The target is a DUF1573 domain-containing protein from Flavobacteriaceae. The site addressed here is a surface of strands and adjoining loops, where hydrophobic side chains lie among polar and charged ones.

Target sequence: MKIILFLCLLPVLIWGQTKDNIDLIELEIKNRKYNFGNVKQDTLISKTFILKNVSKKDIALNMSSTSCICTEAKLNKNKLAPNEEAKLIMKFDTTGKIGESKVYAIIDSNTEQQFYRFLIFGNVIKKE

Starting sequence of the binder, a 63-residue minibinder with three helices: GMSREELKRRIEELLAKEGVGPEFFDDFSREYVARKRREGEDMNDASLSRFYEKFMAAWESDD

Co-folded model of the target and the binder:
């Protein structure tokens, strides 16, 4: 009985510990990758990623680079007070692509980690 | 740790595994250094090594 109760509480405590003021995590990002599955050529893929400031200080964000001209990435804001969120909107133009595709965006920041990589990947099917 | 030449080689290996050519890091580095210099930072050898390490860590970090 005591062991079962202890095991039931562990997942809650672990999750609670990771949300607030952890020195190792300043910017909380639940997903950095998106698999768009199979799409036909000339499809515009769009994915929004959420970035949350879980530190006690202001975070500055800058779009730094994307892996190709076929990829556009924009931030809806460049400054985050504690507990604020930003959105990264990535778009991938599949024109001229066939087969497995991977595209990247990188954000520069004033956090200790500094660089954050985001990935969109999937398979582009030839259109008729 | 590693020298900047070793870090660059490792970065280029990581990029190549993902189908990304060495020009991506070259362009990224050039723009990063230019921005930091405009902000008044001295991009000396130690600062460049830290930059390479941070970039490499971002490419090794997968969720």
């Amino acid at each position: 009985m005591k062991i079962i109760l202890f095991l039931c509480l562990l997942p809650v405590l672990i999750w609670g510990q990771t949300k607030d003021n952890i020195d190792l995590i300043e910017l909380e990002i639940k997903n950095r990758k998106y698999n768009f599955g199979n799409v036909k050529q000339d499809t515009l893929i769009s994915k929004t990623f959420i970035l949350k400031n879980v530190s006690k200080k202001d975070i500055a964000l800058n779009m730094s680079s994307t892996s190709c001209i076929c990829t556009e990435a924009k931030l809806n804001k460049n400054k985050l007070a504690p507990n604020e969120e930003a959105k990264l909107i990535m778009k991938f133009d599949t024109t001229g692509k066939i087969g497995e595709s991977k595209v990247y965006a990188i954000i520069d920041s004033n956090t200790e980690q500094q660089f954050y990589r985001f990935l969109i990947f999937g398979n582009v099917i030839k259109k008729e | 740790g590693m020298s900047r030449e070793e870090l660059k080689r490792r970065i280029e290996e990581l990029l190549a595994k993902e189908g990304v050519g060495p020009e991506f890091f070259d362009d990224f580095s050039r723009e990063y250094v230019a921005r930091k210099r405009r902000e008044g930072e001295d991009m000396n050898d130690a600062s460049l090594s830290r930059f390479y390490e941070k970039f490499m860590a971002a490419w090794e970090s997968d969720d």

In the starting model, aromatic residues from binder helices 2 and 3 cover target Y104, I106 and F115, while charged binder residues pair with target K102, D108, E112 and R117. Every structure, and every gain, loss or tie described here, is computed rather than measured.

Trial 1 changes A to L at position 58, in helix 3, and S to Q at position 61, in the tail that follows. The variant outperforms the starting design in silico. Alanine packed only against target F115, whereas leucine reaches target I106, F115, Y116 and R117. Residue 61 merely grazes the target in either form. Fuller hydrophobic coverage by leucine is a plausible explanation, although the two mutations are not tested separately. Both are carried forward.

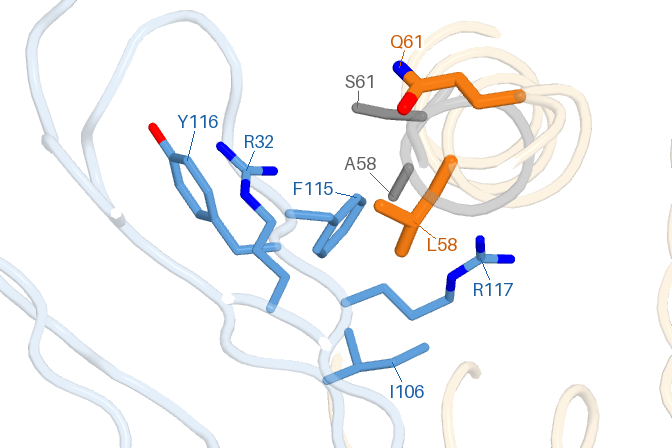
A58L and S61Q beside target R32, I106, F115, Y116 and R117, with old side chains in gray, new ones in orange and target residues in blue. Only one of the repeated predictions is pictured each time, with dashes for its possible hydrogen bonds; a bond that most other predictions lack is treated as absent in the text.

Trial 2, K to I at position 54 in helix 3, underperforms the best design so far in silico. Lysine hydrogen-bonds to the backbone of target E112 and lies along target Q114 and F115. Isoleucine retains only the F115 contact, suggesting that a short, branched hydrocarbon is a poor match for this polar, acidic loop. Lysine stays.

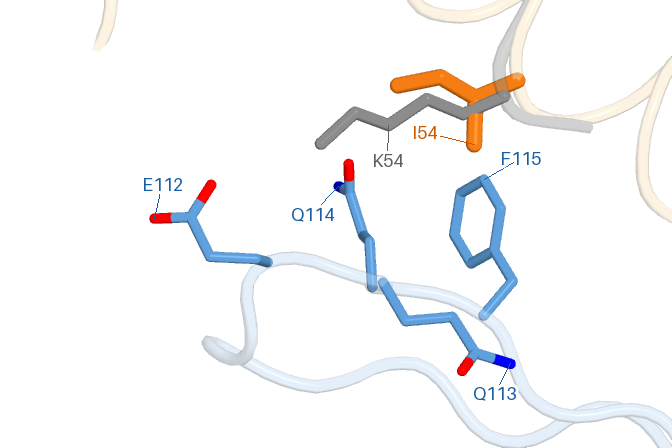
K54I beside target E112, Q113, Q114 and F115.

Trial 3 combines K to H at position 54 with W to Y at position 59, and underperforms by a wide margin in silico. Histidine hydrogen-bonds to target Q114 in place of E112. Farther along helix 3, tryptophan spanned target Y104, I106 and R117; the smaller tyrosine keeps R117 and hydrogen-bonds to Y104, but leaves I106. Binder E18 also loses its hold on target Y104. Either mutation could be responsible, and neither is kept.

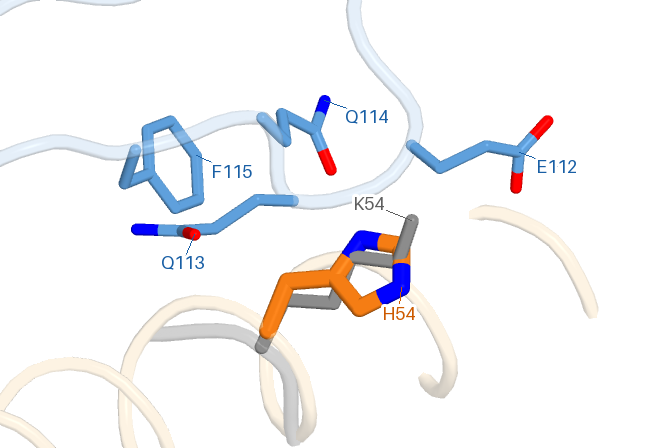
K54H with target E112, Q113, Q114 and F115.

Trial 4 changes E to P at position 18, in helix 1, and E to N at position 31, in helix 2. In silico, the pair greatly underperforms. Binder E18 formed a salt bridge with target K102 and a hydrogen bond with target Y104. Proline's side chain can make neither, and it may also disturb the helix. Residue 31 gives up only a glancing contact with target M63, so position 18 is the likelier cause. Both mutations are discarded.

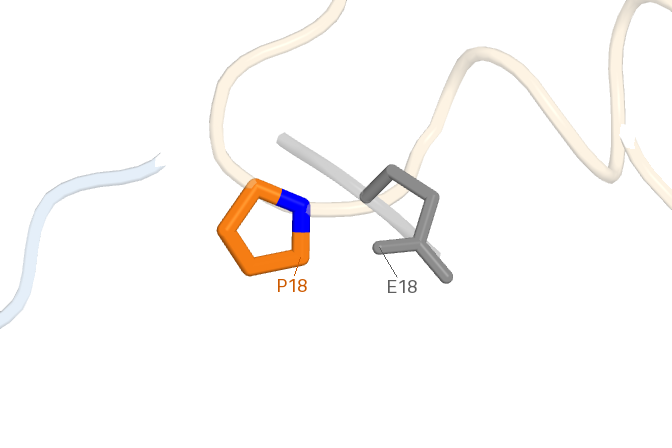
E18P, with the old binder superimposed on the new pose and no target residue near enough to draw.

In trial 5, F to H at position 24 and D to W at position 63 together underperform in silico. Phenylalanine, in helix 2, rested on target S65, T66, S67 and I106; the more polar histidine leaves these for target Y104. At the binder's end, tryptophan spreads over target R32, K33, R117, F118 and L119, but removes a negatively charged side chain. Added contact thus need not improve a design, and the pair is dropped.

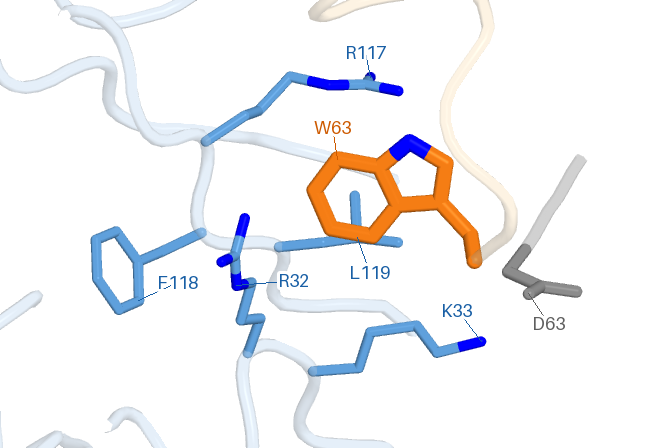
D63W among target R32, K33, R117, F118 and L119.

Trial 6 changes D to E at position 63 and roughly matches the best design so far in silico. The backbone hydrogen bond from this residue to target K33 disappears, and glutamate only brushes target R32. That bond appears dispensable, at least while the charge is preserved. Aspartate remains.

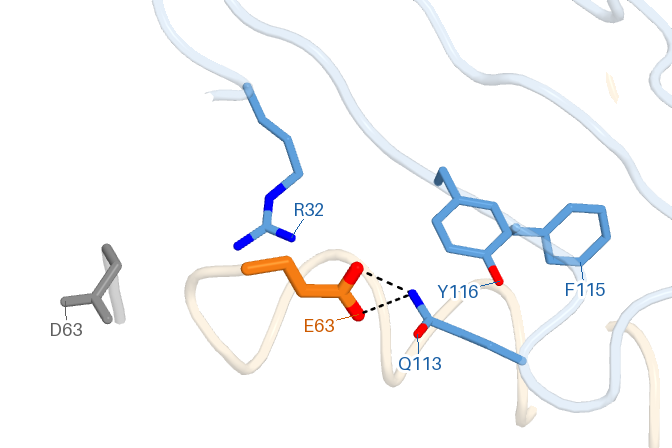
D63E near target R32, Q113, F115 and Y116, with the old binder overlaid on the new pose.

Trial 7 pairs Y to F at position 32, in helix 2, with K to R at position 54. Performance in silico is essentially unchanged. Without the hydroxyl, residue 32 loses its hydrogen bond to target Q114, but its ring contacts target M63, D108, Q114 and F115. Arginine hydrogen-bonds to target Q114 instead of the E112 backbone. Unless the mutations offset each other, a long, positive side chain at 54 may matter more than that particular bond. Neither is adopted.

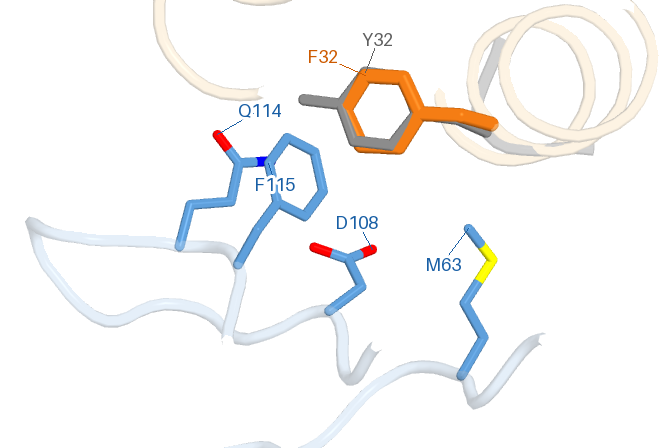
Y32F beside target M63, D108, Q114 and F115.

With D to S at position 63, trial 8 underperforms in silico. Serine loses the backbone hydrogen bond to target K33 and makes no lasting contact, although binder D62 now pairs with target R117. Glutamate lost the same bond without penalty, so the likelier cost is the removal of negative charge near target R32, K33 and R117. Aspartate is retained.

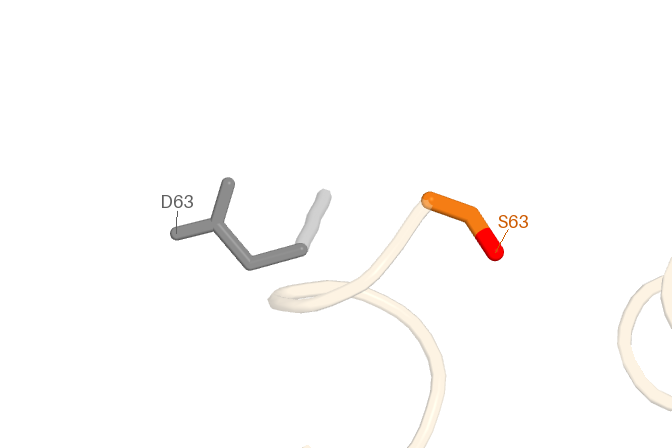
D63S, with the old binder placed on the new pose and no target residue within drawing range.

Trial 9 changes F to W at position 24, and the variant underperforms in silico. Tryptophan gains hydrogen bonds to target S65 and the T66 backbone and touches target Y104, but it gives up target S67 and I106. Binder W59 also loses contact with target I106. The larger ring seems to fit less well here, and its new hydrogen bonds do not make up the difference. Phenylalanine stays.

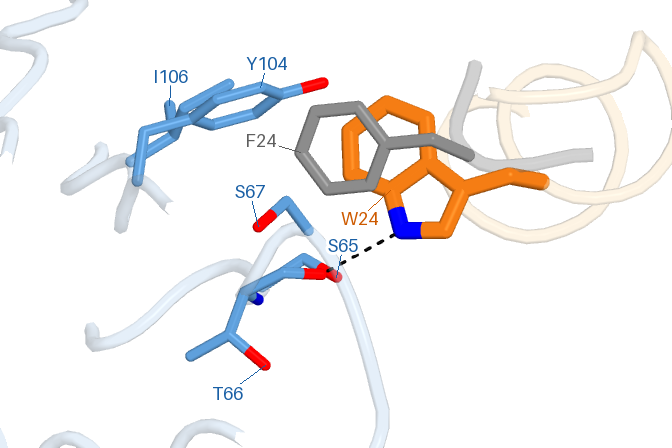
F24W with target S65, T66, S67, Y104 and I106.

Trial 10, F to M at position 51 in helix 3, outperforms the best design so far in silico. Both side chains lie against target F115, so the visible differences are elsewhere. Binder F55 regains target F115, binder F24 reaches target Y104, and binder E31 hydrogen-bonds to the target S65 backbone. Meanwhile, binder F28 and W59 lose target S65 and I106, respectively. Flexible methionine may let the surrounding rings settle more favorably. The mutation is carried forward.

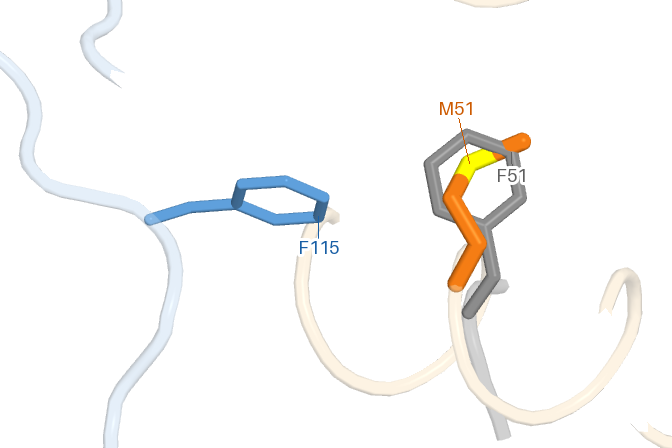
F51M next to target F115.

Trial 11 changes Y to H at position 32 and comes out about level in silico. Tyrosine lay against target D108 and F115 and hydrogen-bonded to target Q114. Histidine keeps the F115 contact and hydrogen-bonds to D108 instead. The position appears to accept different rings that still reach F115, but tyrosine is kept.

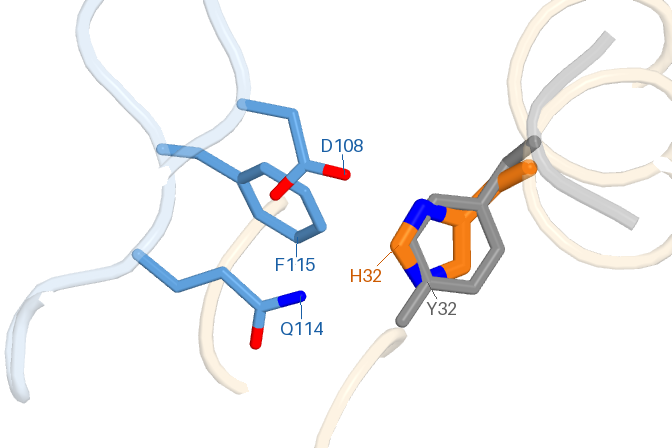
Y32H beside target D108, Q114 and F115.

In trial 12, K to E at position 54 underperforms in silico. Glutamate still touches target F115, but it cannot donate a hydrogen bond to the target E112 backbone, and it brings negative charge toward an acidic residue. Together with the isoleucine and arginine variants, this suggests a preference for positive charge here. Lysine remains.

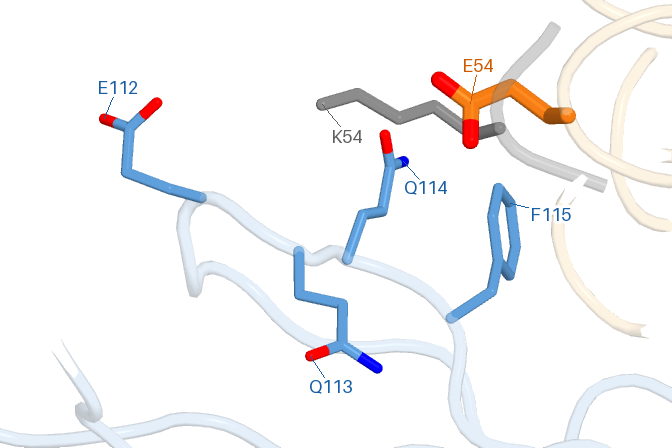
K54E alongside target E112, Q113, Q114 and F115.

Trial 13 makes two loop mutations, V to I at position 20 and D to E at position 62, with little net effect in silico. Valine touched target Y104, and the larger isoleucine adds target S67. Glutamate skims target K33, where aspartate had no stable partner. These additions may be too minor to matter, or may be offset by losses such as binder E31's hydrogen bond to target S65. The pair is not kept.

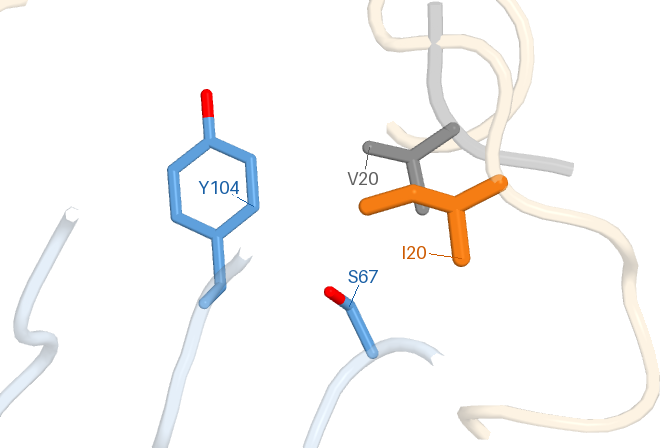
V20I with target S67 and Y104.

Trial 14 changes F to Y at position 24 and L to D at position 58. The variant underperforms severely in silico. It cannot be placed reliably on the target, so only the old contacts offer guidance. Leucine covered target I106 and F115, where burying a charged aspartate is expected to be costly. Tyrosine adds a hydroxyl to a ring that lay against target S65 to S67, Y104 and I106. Their separate effects are unknown, and both are rejected.

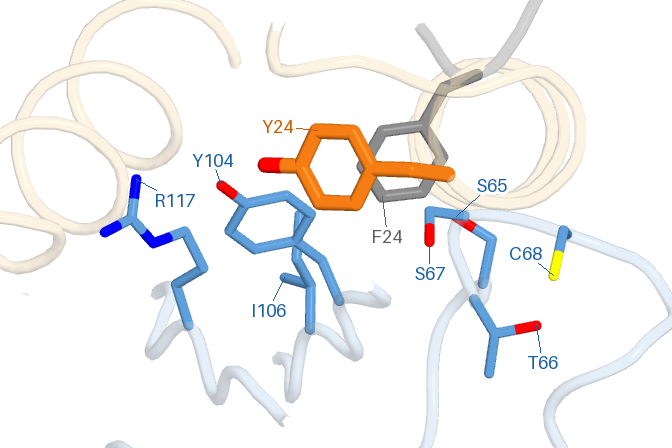
F24Y, with the variant overlaid on the earlier design's pose, near target S65, T66, S67, Y104 and I106.

Trial 15 joins F to L at position 24 with K to I at position 54, and greatly underperforms in silico. Leucine retains most of phenylalanine's partners, though not target Y104, and isoleucine again loses the hydrogen bond to target E112. The binder shifts, and its F28 parts from target S64. Isoleucine alone cost less in an earlier design, which hints that losing the flat ring at 24 adds to the damage. Neither mutation is retained.

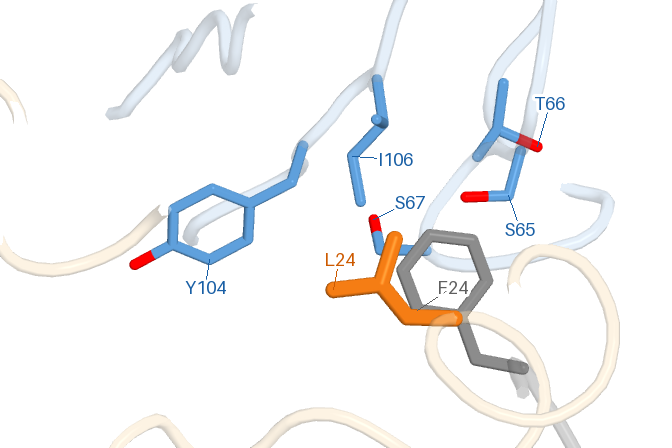
F24L beside target S65, T66, S67, Y104 and I106.

Trial 16 changes E to Q at position 39, in helix 2, and D to E at position 62, in the tail. This variant outperforms the best design so far in silico. One mutation removes a negative charge and the other lengthens an acidic side chain, but neither position holds a steady contact with the target before or after. The contacts do not explain the gain. Both mutations are carried forward.

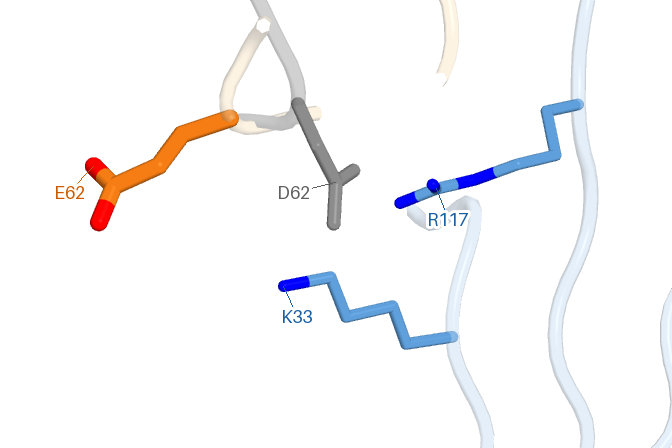
D62E with target K33 and R117.

Trial 17, K to R at position 17 in helix 1 and S to D at position 49 in helix 3, is about even in silico. Neither the old nor the new side chains engage the target, which is consistent with a neutral result. Binder E31's hydrogen bond to the target S65 backbone disappears without evident cost. The mutations are set aside.

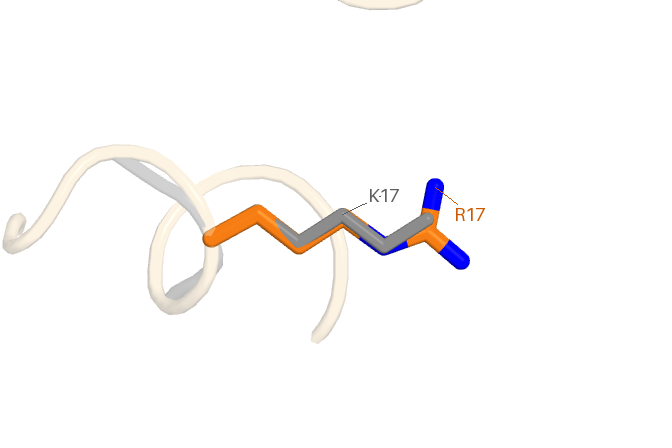
K17R, with no target residue close enough to show.

Trial 18 changes K to M at position 36, in helix 2, and F to Y at position 55, in helix 3. In silico it underperforms by a large margin, and no reliable model of the complex emerges. Methionine cannot replace lysine's salt bridge to target D108, while tyrosine would bring a polar hydroxyl to where phenylalanine met target I106 and F115. Either could account for the result, and neither is kept.

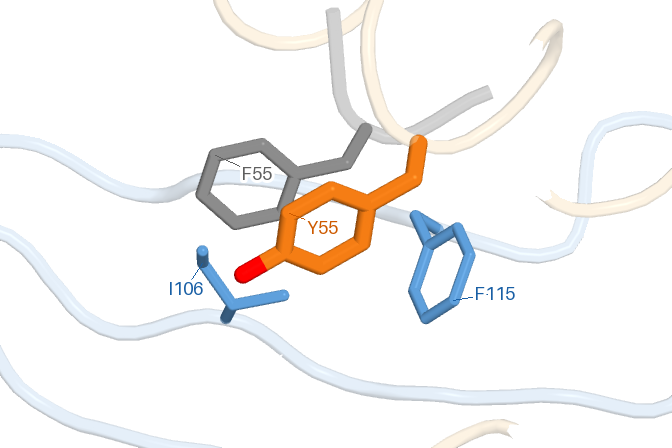
F55Y next to target I106 and F115.

The best design overall comes from trial 16, and it far outperforms the starting design in silico, with a confidently predicted interface. It carries E to Q at position 39, F to M at position 51, A to L at position 58, S to Q at position 61 and D to E at position 62.

Final binder sequence: GMSREELKRRIEELLAKEGVGPEFFDDFSREYVARKRRQGEDMNDASLSRMYEKFMALWEQED

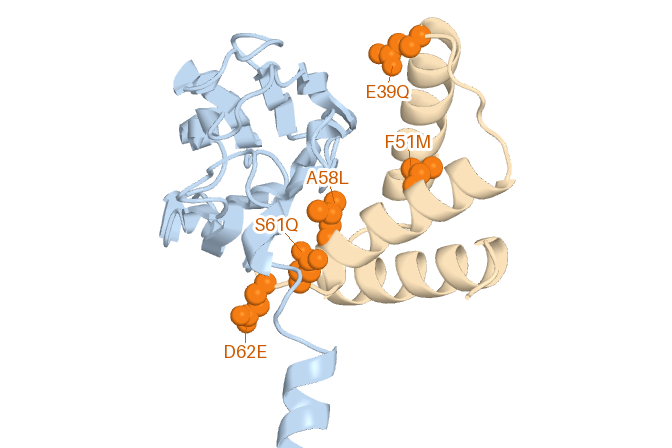
The whole final complex, with the target in pale blue, the binder in pale orange and the side chains that differ from the start as orange spheres.

For this target, the predictions favor a binder that covers I106 and F115 with well-fitted nonpolar side chains. Binder F28, M51, F55 and L58 form this core, with methionine preferred to phenylalanine at 51. Beside it, binder W59 spans target Y104 and R117, and phenylalanine is the favored residue at binder position 24, against target S65 to S67 and I106. Binder position 32 appears to tolerate several kinds of ring.

Around the core, the predictions favor complementary charges: glutamate at binder position 18 for target K102, basic residues at 35 and 36 for target D108, a long positive side chain at 54 near target E112, and an acidic residue at 63 near target R117. They disfavor tryptophan at 24, isoleucine or glutamate at 54, and serine at 63. On the weaker evidence of paired mutations, they also argue against proline at 18, the other replacements tried at 24, a smaller ring at 59, loss of the charge at 36, and polar groups at core positions 55 and 58.